A protein surface that mixes aliphatic and aromatic side chains with polar and charged ones poses a problem of desolvation. A binder can profit from covering the nonpolar groups, but it pays for any polar group that it takes out of water and leaves without a partner. The site considered here, formed by helix, strand and loop residues of a DUF2922 family protein from Bacillota, presented such a mixture to a nanobody (VHH) of 125 residues. All structures and binding outcomes described here were computed, and none came from an experiment.

The target sequence, possibly one domain of the protein, was: MKVLELKFDTEIGKIVTISISDPKPNLTPDQIKTAMTAIIDSDVFHKEGYKFTAINQARIVARDVTEFDLMS

The starting nanobody was: QVQLQESGGGLVQAGGSLRLSCTTSGFLSDFANLSWFRQAPGEEREFVGAIIVAFDFPDYADSVKGRFTISRDNAKNTFYLQMNSLKTEDTAVYYCAALKNRDDSGYPFPFEKYWGQGTQVTVSS

Residues were numbered sequentially along each chain, not by an antibody scheme. In the starting model, the nanobody's CDR2 loop met a largely hydrophobic patch, CDR3 lay along a target helix, and framework residues F37 and F47 covered V44 in a target loop. At each step, a script made substitutions in the template, meaning the best design up to that point.

Step 1 introduced A32W/F109Y, and predicted affinity fell. A32 in CDR1 had only grazed target A38, while F109 in CDR3 had rested against target T34. The variant could not be placed reliably on the target, so its contacts were unknown. A bulky indole may have found too little room beside the helix, but its effect could not be separated from that of the new hydroxyl.

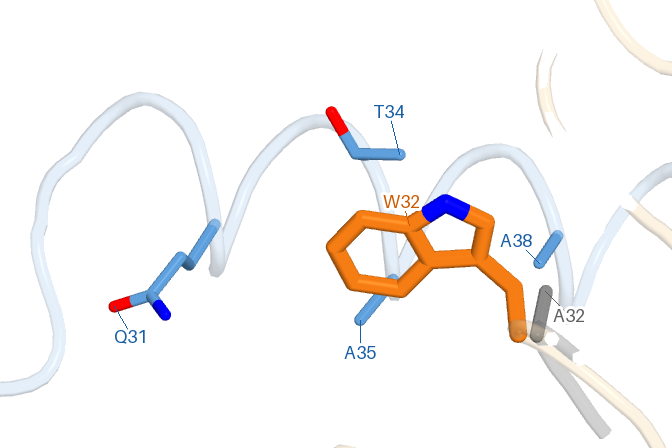
The A32W substitution is shown near target Q31, T34, A35 and A38, with the old side chain in gray, the new one in orange and target residues in blue. These views use one predicted model apiece and draw its polar contacts as dashes; the text goes by what most predictions agree on, which may be fewer bonds.

Step 2, F55D/L99S, was computed to be unfavorable. F55 in CDR2 had occupied a hydrophobic pocket lined by target L4, L6, I20, L27, I32 and A35, and L99 in CDR3 had lain against target A38 and S42. No dependable binding mode emerged. Burying a carboxylate in that pocket would be expected to be costly, although the loss of the leucine may also have contributed.

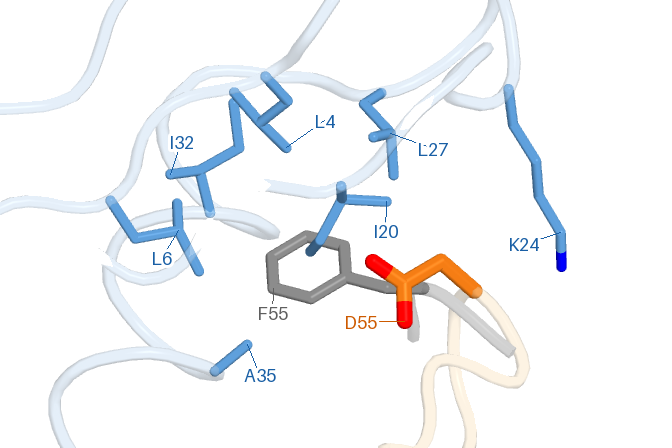
F55D is shown among target L4, L6, I20, K24, L27, I32 and A35, with the variant laid onto the template's pose.

With F57Y/N101K in step 3, predicted affinity rose, and the variant became the template. Y57 in CDR2 kept the packing of phenylalanine against target strand residues I18 and I20, while K101 in CDR3, like the asparagine before it, only brushed target T34. Elsewhere, binder N33 lost its hydrogen bond to target S42, binder L99 lost contact with the same serine, and binder A50 parted from target F45. The contacts did not explain the gain.

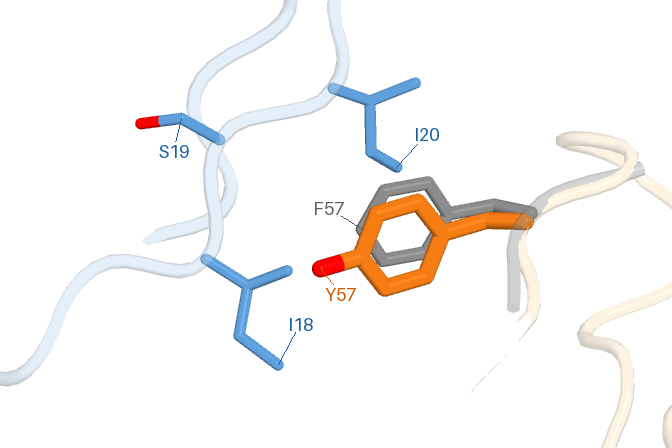
F57Y is shown beside target I18, S19 and I20.

In step 4, D56K/K101H came out far behind in the prediction. D56 in CDR2 had made no lasting contact with the target, and K101 had scarcely reached target T34. The variant gave no trustworthy model of the complex. Charge reversal at one position and the probable loss of charge at the other might have disturbed the loops or their electrostatics, but direct contacts offered no explanation.

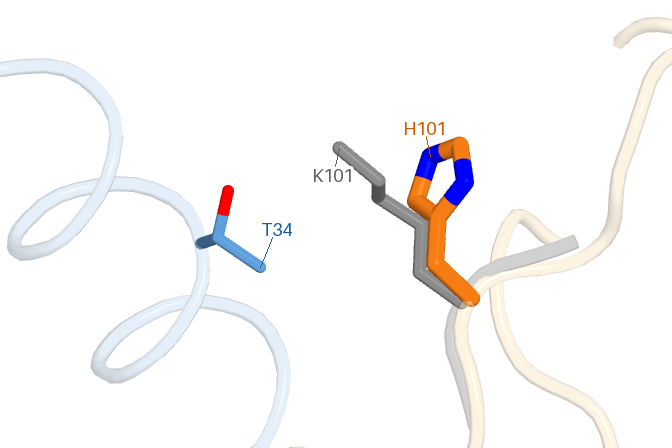
K101H is shown near target T34, with the variant superposed on the template's pose.

Step 5 combined V53W/F55M, and predicted affinity fell sharply. V53 in CDR2 had sat at the edge of the interface near target K24, with F55 in the adjacent pocket. The variant's position on the target was uncertain. Methionine is hydrophobic but lacks a flat, rigid ring, and tryptophan added much bulk to the same loop, so either could have been responsible.

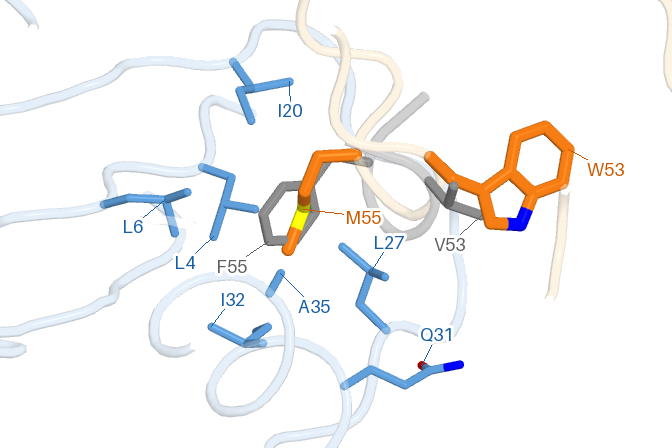
V53W/F55M is shown with target L4, L6, I20, L27, Q31, I32 and A35.

V53D/K101H, in step 6, was computed to be strongly unfavorable. The replaced residues had made only glancing contacts, with target K24 and T34 respectively, which did not account for so large a loss. An aspartate might in principle have paired with the target lysine, but no reliable complex was obtained. K101H had now appeared in two large predicted losses, though in neither case alone.

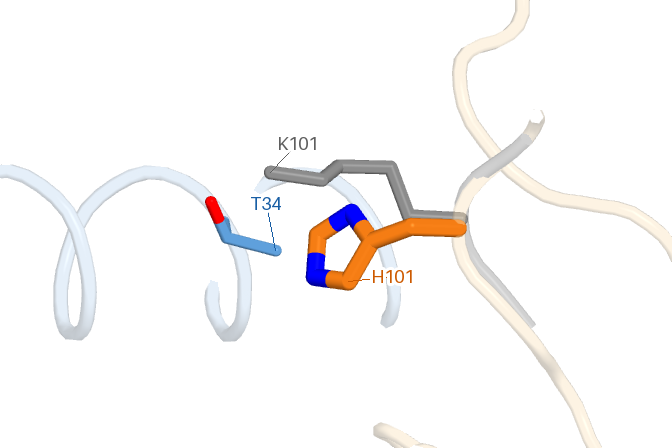
K101H is drawn beside target T34, with the variant placed in the template's pose.

Step 7 made the single substitution F111T, and predicted affinity dropped steeply. F111 in CDR3 had spread across target T34, T37, A38 and D41, on successive turns of the helix. With threonine there, the nanobody had no well-defined placement. The loss belonged to this position alone, and it suggested that a short polar side chain could not replace the broad cover of the ring.

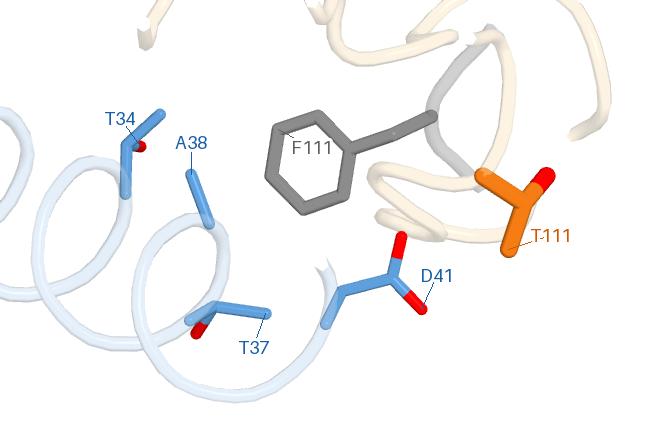
F111T is shown against target T34, T37, A38 and D41.

In step 8, I52V/A54V came out ahead in the prediction and was carried forward. Both positions lay in CDR2. V52 retained the contacts of isoleucine with target I39 and F45, while V54 packed against target Q31, where alanine had merely skirted target K24, L27, Q31 and A35. Binder N33 regained its hydrogen bond to target S42, and binder A50 its contact with target F45. Redistributing a little aliphatic volume may have seated the loop better, although neither substitution could be credited separately.

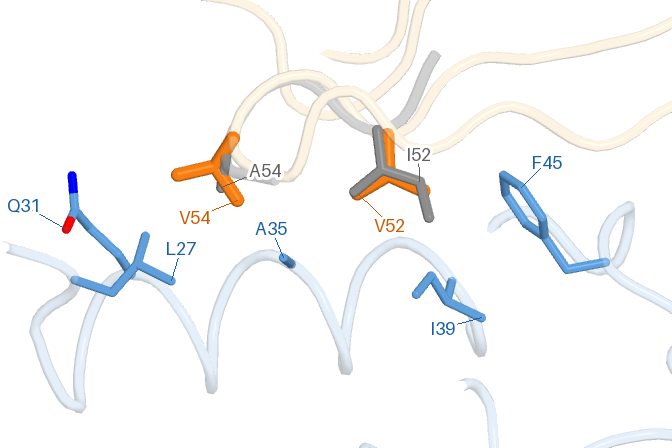
I52V/A54V is shown with target L27, Q31, A35, I39 and F45.

Step 9, F55L/K101T, lowered predicted affinity. Of the pocket residues that the phenyl ring had reached, L55 held only target I20 and A35, and T101 remained as marginal to target T34 as lysine had been. New contacts of binder V52 with target A35 and of binder F109 with target T37 did not make up the difference. An underfilled pocket was a plausible cause, though the loss of the lysine could also have mattered.

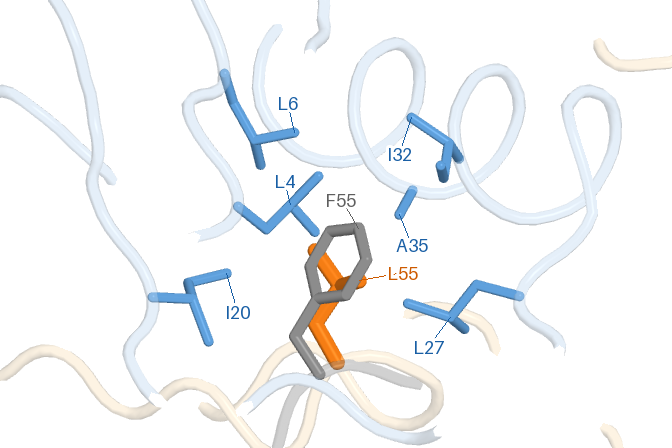
F55L is shown among target L4, L6, I20, L27, I32 and A35.

F109P, in step 10, left predicted affinity about the same, and the template was retained. Position 109 made no persistent contact with the target either in this template or in the variant. That probably explained why CDR3 could exchange an aromatic ring for a conformationally restricted proline at no evident cost.

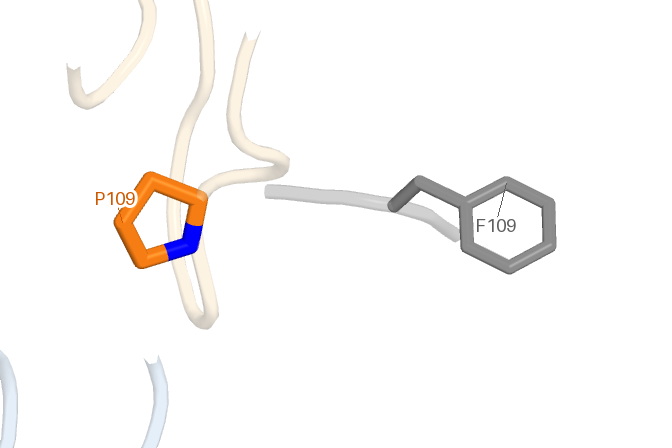
F109P is shown with the template laid onto the variant's pose and no target residue near enough to draw.

Step 11 paired L99F/F111Y in CDR3 and was computed to be highly unfavorable. The contact at position 99 moved from target A38 to S42. Y111 formed a hydrogen bond to the backbone of target T34 and stayed against A38, but gave up the packing on target T34, T37 and D41. The new hydrogen bond apparently did not compensate for the poorer fit of the enlarged side chains along the helix.

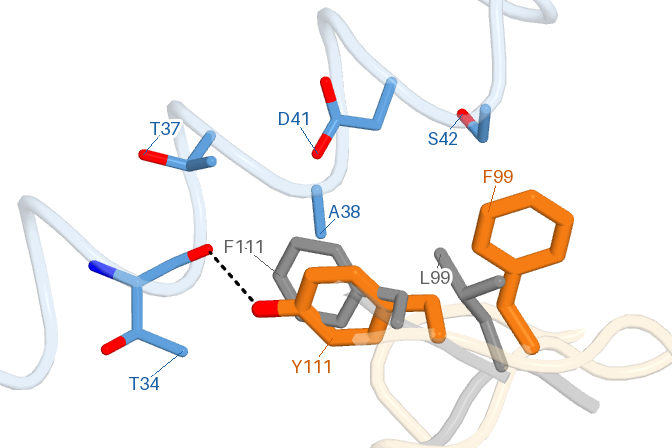
L99F/F111Y is shown along target T34, T37, A38, D41 and S42.

F55H/F111Y, in step 12, came out far behind in the prediction. The substitutions added polarity both to the ring in the target's pocket and to the ring on its helix, and no credible arrangement of the complex resulted. Imidazole and phenol groups generally need hydrogen-bond partners when buried, so either could have incurred a desolvation penalty.

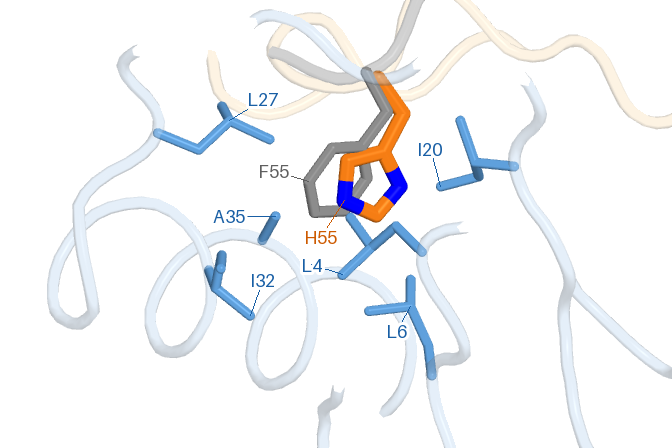
F55H is shown among target L4, L6, I20, L27, I32 and A35, with the variant overlaid on the template's pose.

With V52M/F55W in step 13, predicted affinity fell by a wide margin. M52 still touched target I39 and F45, and W55 reached the same pocket residues as phenylalanine, so the identity of the contacts did not explain the result. Both side chains were larger than those they replaced, which made crowding a possibility.

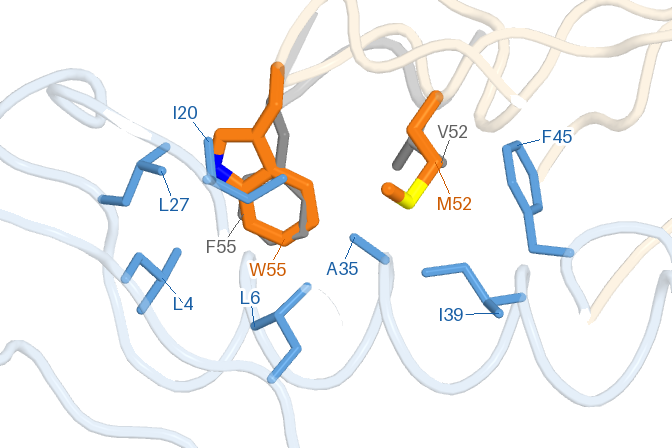
V52M/F55W is shown with target L4, L6, I20, L27, A35, I39 and F45.

Step 14, N33I, was computed to be favorable and supplied the next template. The asparagine in CDR1 had been hydrogen-bonded to target S42, whereas isoleucine packed against target A38 and F45. A hydrogen bond across an interface often yields little, because both partners give up bonds to water to form it. Covering the neighboring nonpolar surface appeared to be worth more here.

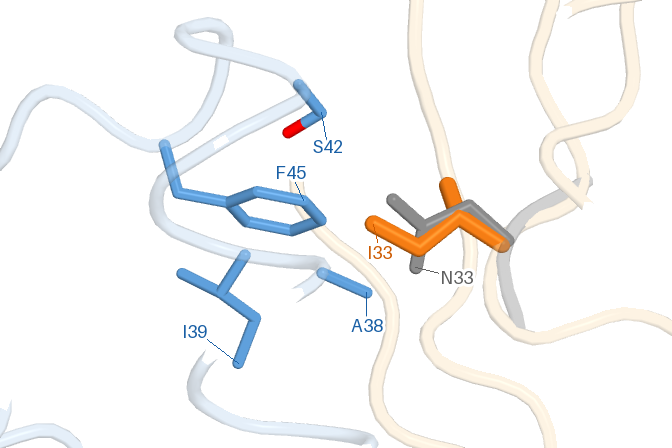
N33I is shown beside target A38, I39, S42 and F45.

In step 15, F55L/L99F came out behind in the prediction. L55 touched target I20, L27 and A35 but fell short of L4, L6 and I32. At position 99, the contact shifted from target A38 to the polar D41 and S42. Both changes surrendered hydrophobic contact, and either might have produced the decline.

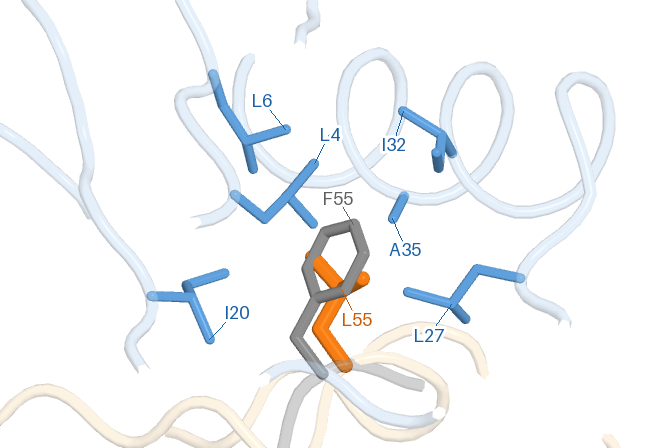
F55L is drawn with target L4, L6, I20, L27, I32 and A35.

Step 16, F109P/E112T, was computed to be roughly neutral and was not adopted. In this template F109 lay against target T37, which proline hardly reached, while neither glutamate nor threonine at CDR3 position 112 engaged the target steadily. The contact with target T37 therefore seemed to contribute little.

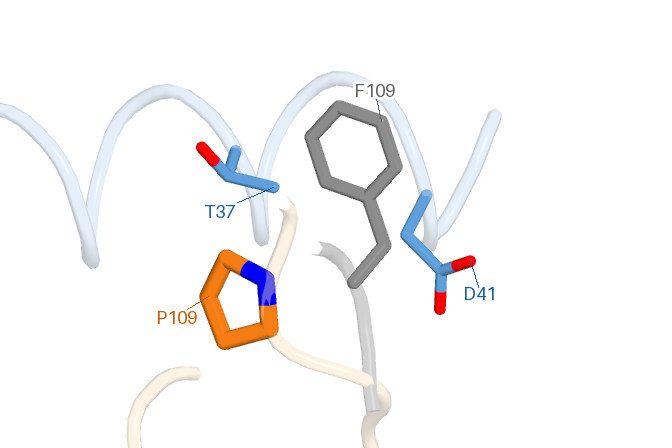
F109P is shown near target T37 and D41.

Y107G, in step 17, came out about level in the prediction, leaving the template unchanged. Although Y107 in CDR3 had touched target K33 in the starting model, it had no stable contact in the template, and glycine made none. Its ring appeared to be dispensable.

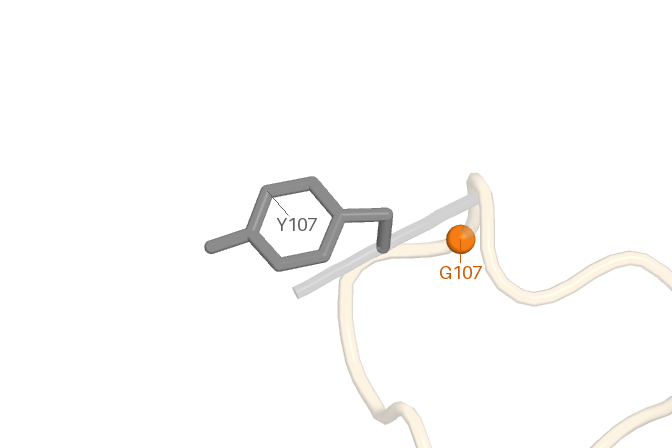
Y107G is shown with the template superposed on the variant's pose and no target residue within drawing range.

Step 18 introduced F55M/F111I, and predicted affinity fell greatly. M55 kept most of the pocket contacts but lost target L27, while I111 touched only target D41 and no longer covered T34, T37 or A38. Hydrophobic character alone was evidently insufficient for this pair. The retreat from the helix recalled the sensitivity seen with F111T, although methionine may have shared in the loss.

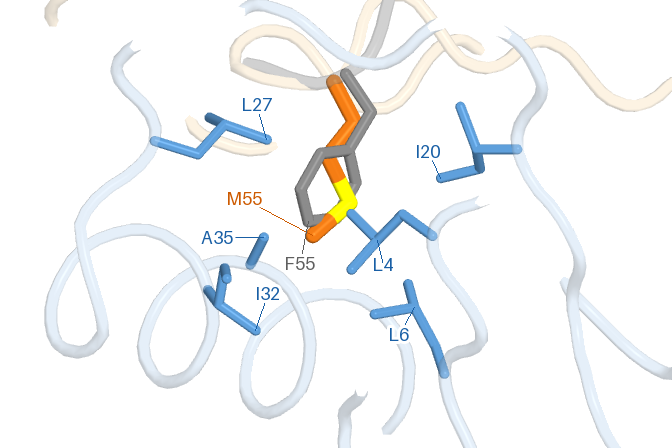
F55M is shown among target L4, L6, I20, L27, I32 and A35.

The best design was the template from step 14, carrying N33I/I52V/A54V/F57Y/N101K. It came out far ahead of the starting nanobody in the prediction, and its interface was modelled with confidence.

Its sequence was: QVQLQESGGGLVQAGGSLRLSCTTSGFLSDFAILSWFRQAPGEEREFVGAIVVVFDYPDYADSVKGRFTISRDNAKNTFYLQMNSLKTEDTAVYYCAALKKRDDSGYPFPFEKYWGQGTQVTVSS

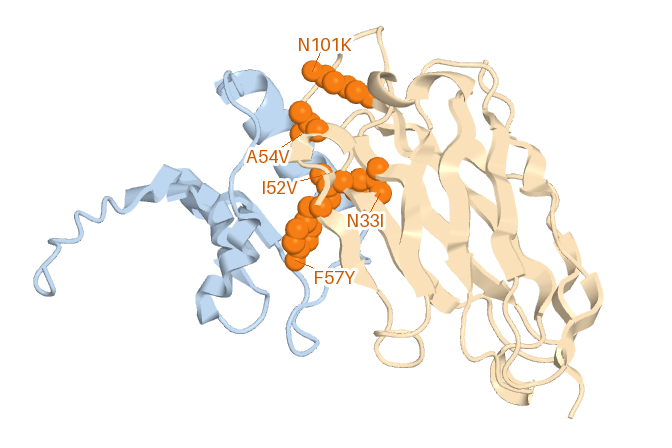
The whole final complex is shown with the target in pale blue, the binder in pale orange and the side chains that differ from the start as orange spheres.

Overall, the predictions favored a binder anchored by F55 in the target's aliphatic pocket and by F111 across the target helix from T34 to D41. Every variant that replaced either phenylalanine fell behind, although only F111T was examined alone. Around these anchors, the preferred design used compact aliphatic side chains: I33 against target A38 and F45, V52 against target I39 and F45, V54 against target Q31, and L99 against target A38. Binder Y57 covered target I18, I20 and F45, and framework F37 and F47 covered target V44. Binder K101 lay against target T34 in the final model, but its own contribution was never isolated.

Binder positions 107, 109 and 112 tolerated the substitutions in steps 10, 16 and 17 without predicted benefit. The changes to avoid, with the caveat that most were made in pairs, were polar, smaller or larger replacements for the anchors, bulky aromatics at binder positions 32, 53 and 99, and altered charge at 53 and 56. The computed preference of this target was for two closely fitted phenyl rings, supported by nonpolar side chains of modest size.